# Fitting a helical minibinder to a bacterial universal stress protein

This site on a bacterial universal stress protein poses a problem of mixed chemistry. A short helix and its flanking loops present a tyrosine and several leucines among charged side chains and exposed backbone. A binder must cover the greasy patches while replacing any hydrogen bonds it takes from water.

Target sequence: MYRKILIPLDISPIDLPILRHIRSLARLTNAELVFVHVADGYAARLQQELDLADSEEIKDDRAYLAEKAKEFTQEGFQVKNFLLAGDPATEILKVAEKEQCDLIAMSTHGHRFFKDILLGSVAENLRHRTDTPILMIRASK

Starting binder, 84 residues: SEERRKLRKLIKRVLDPEETKKFMKVLEQAKEILRKNPNPELAEYIINATLKQLREAAEDVGIPSDEFLKEAREHLEKFFKEVQ

Co-folded model of the target and the binder:
């Protein structure tokens, strides 16, 4: 049964459907949650490689993750969060392995993290690189 | 500075305006580090890390990267030389 779930987040309202779904699933499984955002812009990658102070955008993204983690912690969940820079599939797999996640739950749409046309390629990339189950949740209107 | 303006124009060839703005802020942060700790090896590290990202950006937009990167290195060297 799923005991630790990694949830890549877009840092936008697109996250709401997956977060709503994950609340129900994590209660049923008594799972721990790992929220991750991967900044894949060239400025973010350079900033991370050089170990520089966060930009205002990165500070805002980090605050969003902290706020969501706080919300879920107040609801009784165990939550960790990570903000990383790099190739989304590669960074997601690194965290999933390090945290020993046994499920990756992904939205089918993302504006900043999973571009509409590229979402299938991130999920397909992950599928070829891990045996960890991937749950894909379509953002409904 | 004149070198900052030239570098920004070059970077705009491979990044959109918003990402160019962010990228330049990161380079200014790196320049401040060099001002406080002048070190040729650190400068070379920063330049190579920057060129790595610009290579990927040039390839993403379909610009021949070798010539672009030669030009980029010259501008980066001048930009960081201002504080060494």

The binder meets the site mainly through its second and third helices. All structures and binding effects here are computed, not measured.

## F23→V

As a variant of the starting design, F23→V is predicted to bind about equally well. In helix 2, phenylalanine rests against target Y42, A43 and L46, while valine reaches only the first two. The extra reach apparently adds little, and F23 stays.

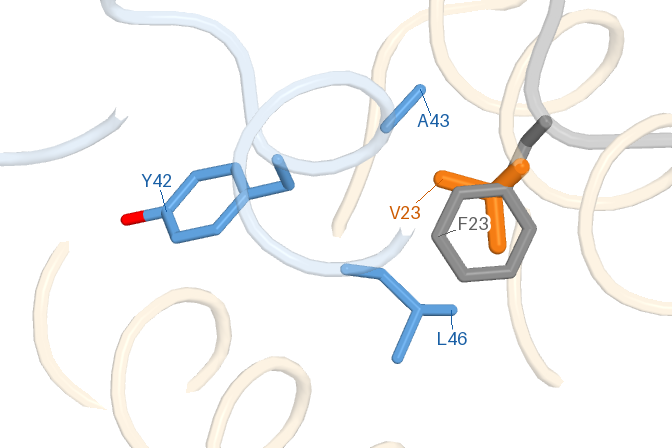
F23→V beside target Y42, A43 and L46, with the old side chain gray, the new one orange and target residues blue. These views use one predicted model apiece and draw its polar contacts as dashes; the discussion ignores those that don't recur across predictions.

## Q29→S, T50→A and E82→Q

Together, these swaps have an unfavorable predicted effect on binding. In helix 2, Q29 hydrogen-bonds to the backbone of target A53, whereas the shorter serine only grazes target L52. Binder position 50 touches target L46 either way, and position 82 has no steady contact. The lost bond is a plausible cause, but this design cannot separate the swaps. None is kept.

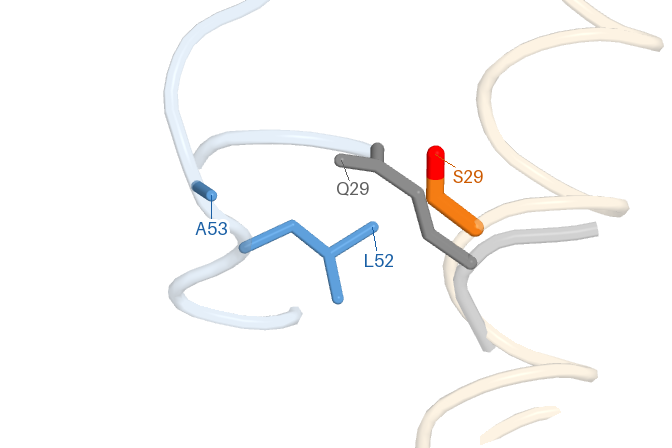
Q29→S beside target L52 and A53.

## A30→W

A30→W brings a large decrease in computed binding. The helix 2 alanine lies just within reach of target L50 and L52, and with tryptophan the model finds no reliable arrangement. The indole probably needs more room than exists, so alanine stays.

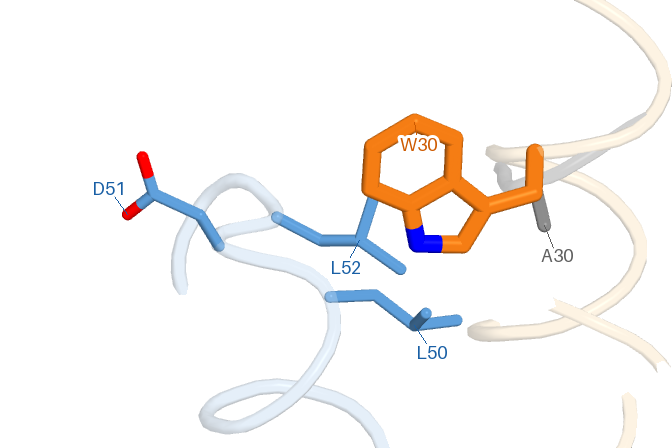
A30→W, laid onto the earlier design's pose, with target L50, D51 and L52.

## D60→M

With D60→M, the modelled complex seems about as tightly bound. The helix 3 aspartate hydrogen-bonds to target Y42, which methionine merely brushes. An exposed hydrogen bond competes with water and may be worth little here. D60 remains.

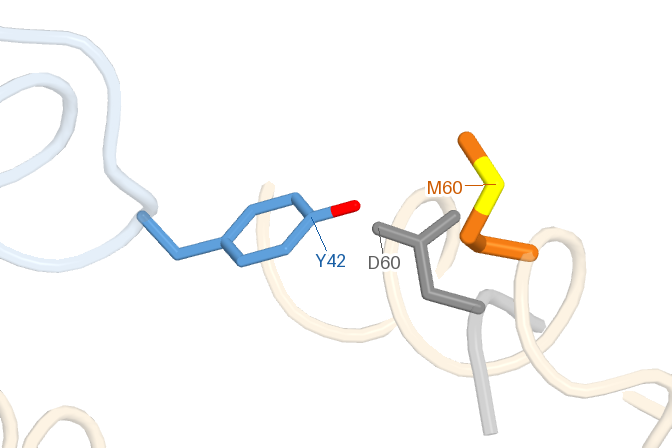
D60→M beside target Y42.

## E19→V

The E19→V design looks like a long step backward in predicted binding. Early in helix 2, glutamate lies against target G41 and hydrogen-bonds to the backbone of target Y42 and A43. Valine's side chain cannot form such bonds, which may explain why no dependable pose emerges. E19 stays.

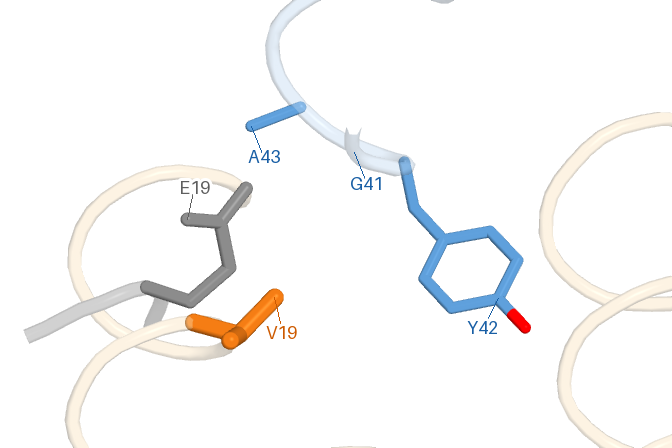
E19→V with target G41, Y42 and A43.

## V26→A

V26→A is predicted to make a stronger binder. In helix 2, valine contacts target A43, L46 and Q47, and alanine keeps only Q47. Elsewhere, binder T50 loses its packing against target L46, while the backbone of binder E56 gains a hydrogen bond to target Y42. A smaller side chain may let the helices settle more comfortably. This becomes the best design so far.

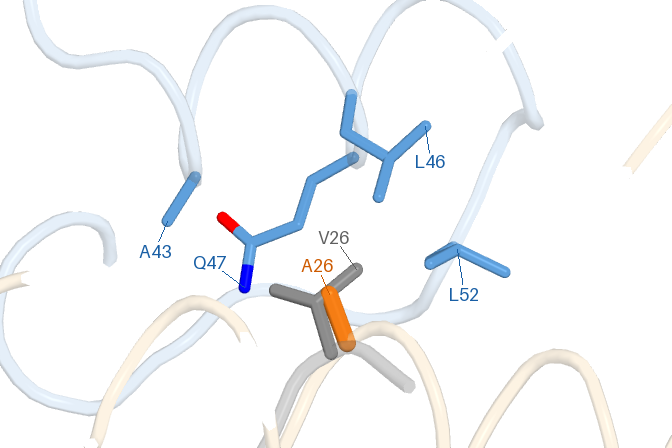
V26→A with target A43, L46, Q47 and L52.

## E19→Q

The computed effect of E19→Q on binding is unfavorable. Glutamine nearly matches glutamate in shape, yet it only skims target G41 and Y42 and makes neither backbone bond. Binder E56 also loses its bond to target Y42. The charged carboxylate, a better acceptor for backbone NH groups, seems to matter, and it is retained.

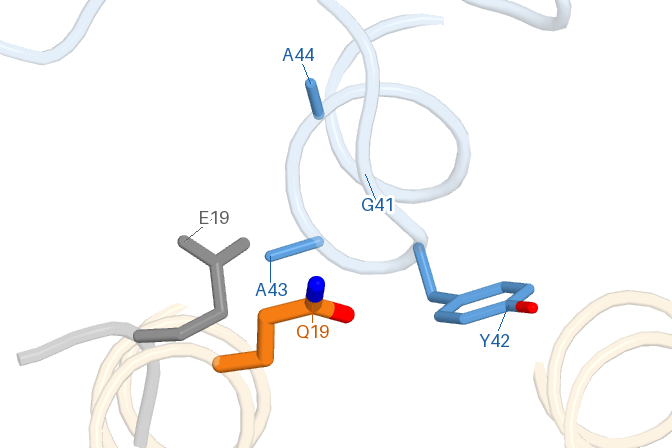
E19→Q with target G41, Y42, A43 and A44.

## K22→N, Q53→D and D60→N

For this combination, predicted binding falls sharply. Beforehand, K22 in helix 2 forms a salt bridge with target E57. In helix 3, Q53 lies against target R45 and L46, and D60 bonds to target Y42. The variant has no trustworthy pose, so the blame cannot be apportioned. All three swaps are dropped.

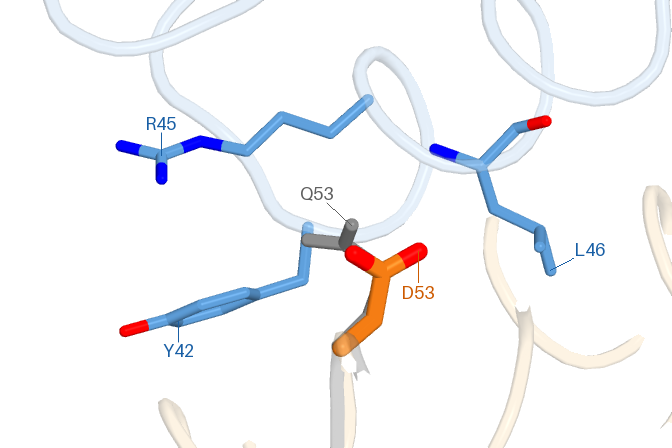
Q53→D, laid onto the earlier design's pose, with target Y42, R45 and L46.

## E19→L

With E19→L, the modelled complex seems far more loosely bound, and its arrangement is uncertain. Leucine is longer than valine but equally unable to bond to the backbone of target Y42 and A43. Hydrocarbon bulk appears to be no substitute, so glutamate stays.

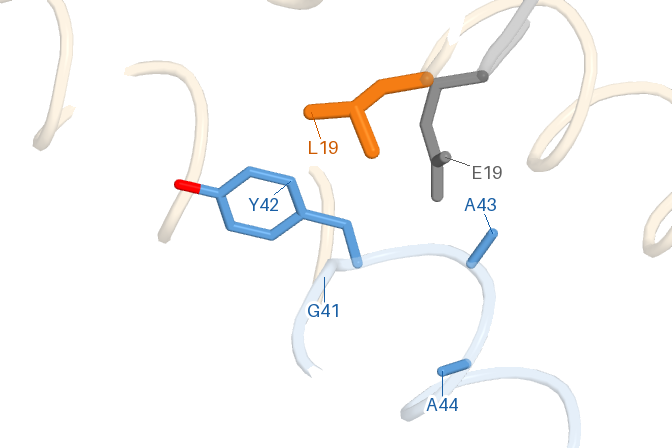
E19→L with target G41, Y42, A43 and A44.

## E56→L

The E56→L design looks like an improvement in predicted binding. This helix 3 position gives up a salt bridge with target R45 but keeps its packing and backbone bond with target Y42. Around target E49, binder A49 gains packing, K52 gains a salt bridge and Y45 loses a hydrogen bond. Leucine may be a better neighbor for the aromatic ring, though these other shifts could contribute. It joins A26 in the best design so far.

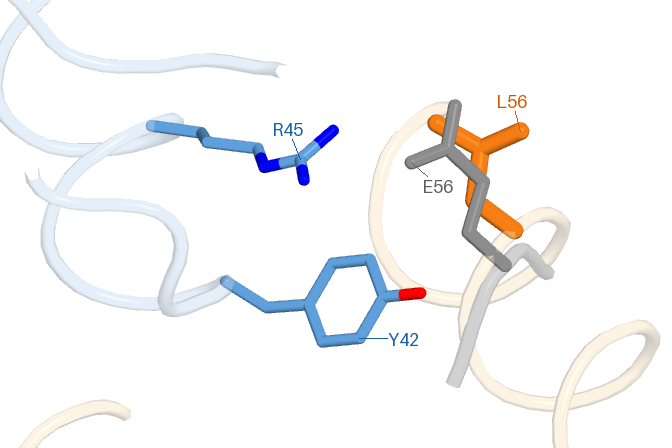
E56→L beside target Y42 and R45.

## D16→P

Against the best design so far, D16→P is predicted to be a much weaker binder. Neither residue holds a steady target contact from this loop before helix 2, but binder E19 loses its packing on target G41. Proline may reshape the loop in this setting, although the contacts hardly explain so large a drop. The swap is set aside.

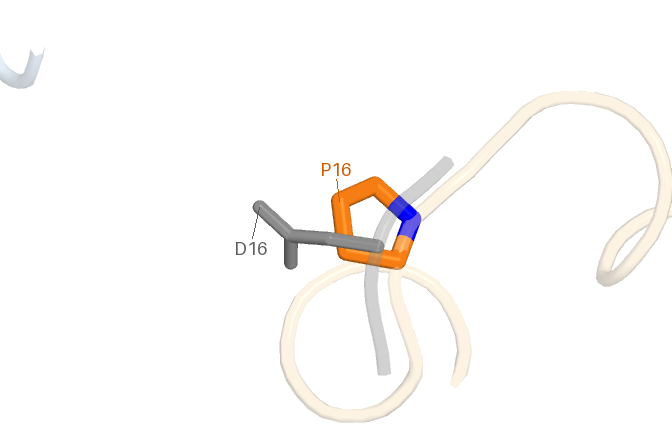
D16→P, with no target residue close enough to be drawn.

## T50→A

T50→A has an unfavorable modelled effect on binding. Threonine and alanine both make only glancing contact with target L46 from helix 3, so the contacts offer no explanation. T50 stays.

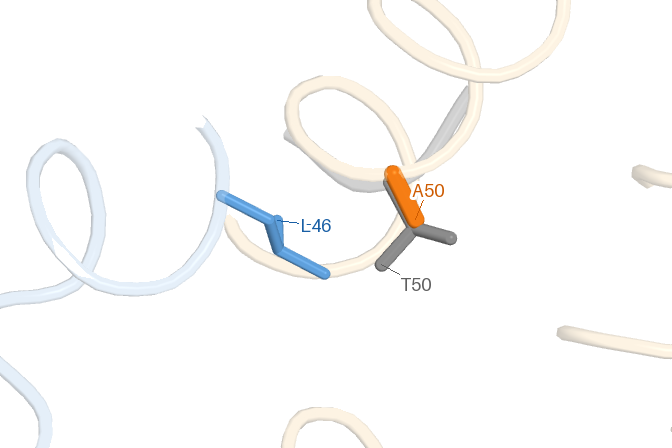
T50→A beside target L46.

## A30→W, with A26 and L56 in place

Here A30→W produces a large decrease in predicted binding. Alanine's light touch on target L50 and L52 again gives way to an unreliable pose. The intervening swaps have apparently opened no room for tryptophan, and A30 remains.

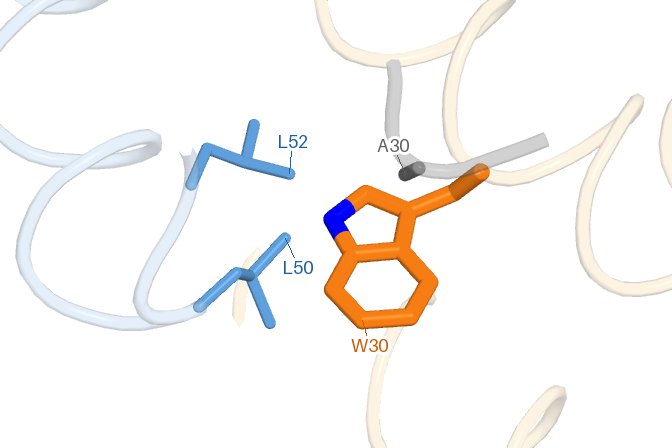
A30→W beside target L50 and L52.

## A49→E

With A49→E, the computed complex seems more loosely bound. The helix 3 alanine sits against target E49 and L50. Glutamate keeps the leucine contact but brings its negative charge close to target E49, whose salt bridge with binder K52 disappears. Repulsion is the likely cause, and the swap is discarded.

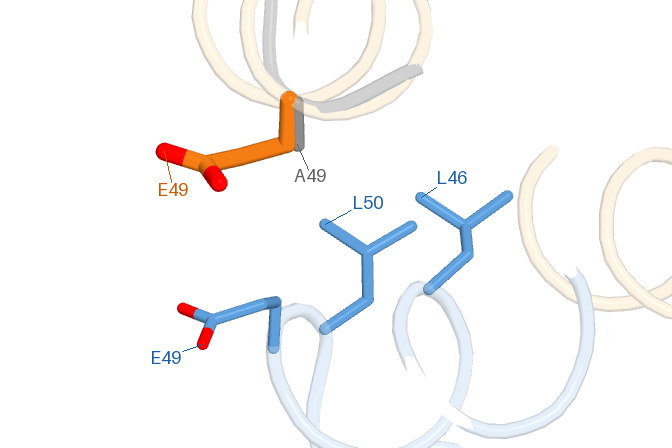
A49→E with target L46, E49 and L50.

## F23→M, Y45→M and I46→L

This design looks like a step backward in modelled binding. Binder M23 keeps target Y42 and A43 but loses target L46. In helix 3, binder Y45 bonds to the backbone of target E49 and packs against target L50, whereas methionine scarcely reaches that leucine. Binder position 46 contacts it either way. Since valine at 23 loses the same contact harmlessly, position 45 is a reasonable but unproven suspect. None is carried forward.

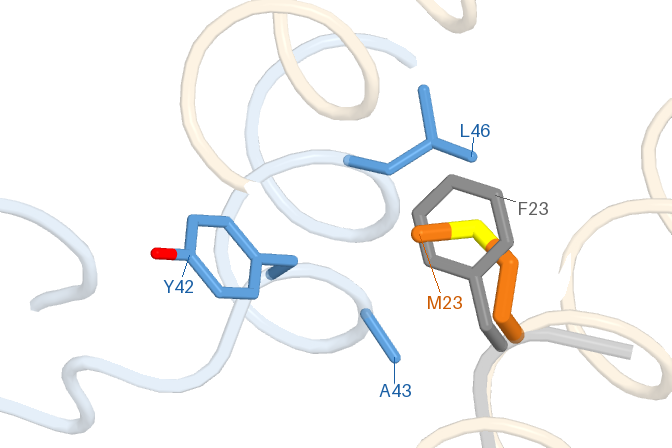
F23→M with target Y42, A43 and L46.

## D16→P, I33→K and A49→M

Together, these swaps are predicted to give a stronger binder. Binder P16 now packs against target F114. In helix 2, K33 replaces isoleucine's faint contact with target L52 by a hydrogen bond to the backbone of target L50. Binder M49 covers target E49 and L50, as alanine did, and Q29 gains bonds to target Q47 and the A53 backbone.

No single swap can claim the gain. Proline alone is strongly unfavorable in the predictions, so its effect seems to depend on its companions. All three enter the best design so far.

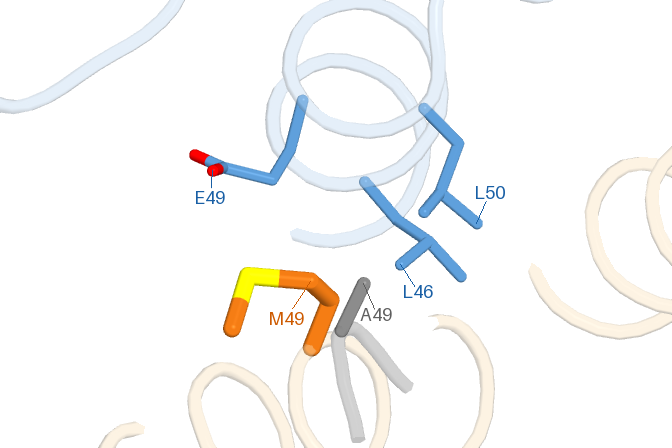
A49→M with target L46, E49 and L50.

## E19→P

The predicted effect of E19→P on binding is strongly unfavorable. Glutamate's packing on target G41 and F114 and both its backbone bonds vanish, leaving proline barely in reach of target D40. Binder K52 also loses its salt bridge with target E49. Like the other replacements, proline lacks the carboxylate, and the binder appears to shift. E19 is kept.

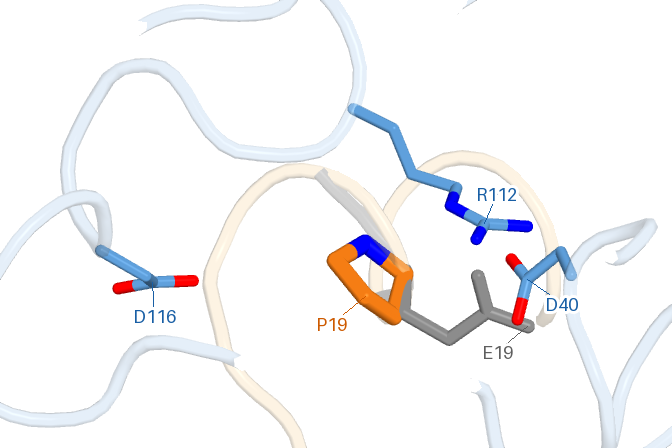
E19→P, with the old binder laid onto the new pose, near target D40, R112 and D116.

## What this target asks of a binder

The best design overall carries D16→P, V26→A, I33→K, A49→M and E56→L. It is predicted to bind far better than the starting design, with a confidently modelled interface.

Final binder: SEERRKLRKLIKRVLPPEETKKFMKALEQAKEKLRKNPNPELAEYIINMTLKQLRLAAEDVGIPSDEFLKEAREHLEKFFKEVQ

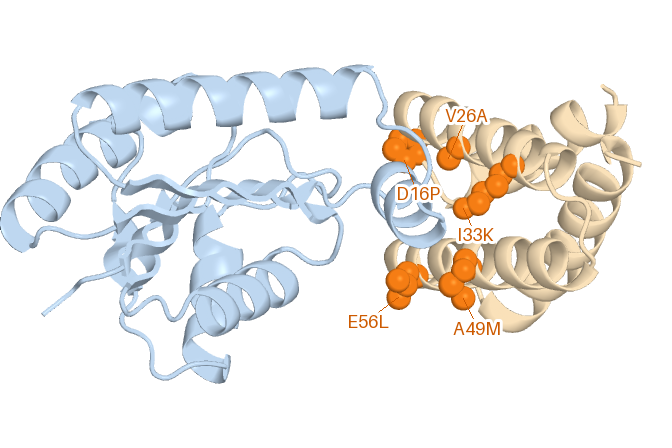
The final complex, with the target pale blue, the binder pale orange and side chains that differ from the start as orange spheres.

Above all, the predictions favor glutamate at binder position 19, bonded to the backbone of target Y42 and A43. Even glutamine falls short. Around the target Y42 ring they favor largely nonpolar cover, supplied by binder L15, F23, L56 and A57 together with Q53. Position 23 tolerates valine, and position 60 tolerates methionine.

Binder Y45, I46 and M49 surround target L50, while the long polar side chains of Q29 and K33 reach nearby target backbone. Binder K22, K52 and D60 pair with target E57, E49 and K115, respectively, though most of these contacts are never tested singly.

The predictions also favor small side chains at binder positions 26 and 30, and threonine over alanine at 50. They argue against losing the carboxylate at 19, placing tryptophan at 30, setting an acid opposite target E49, or introducing proline at 16 without its accompanying swaps.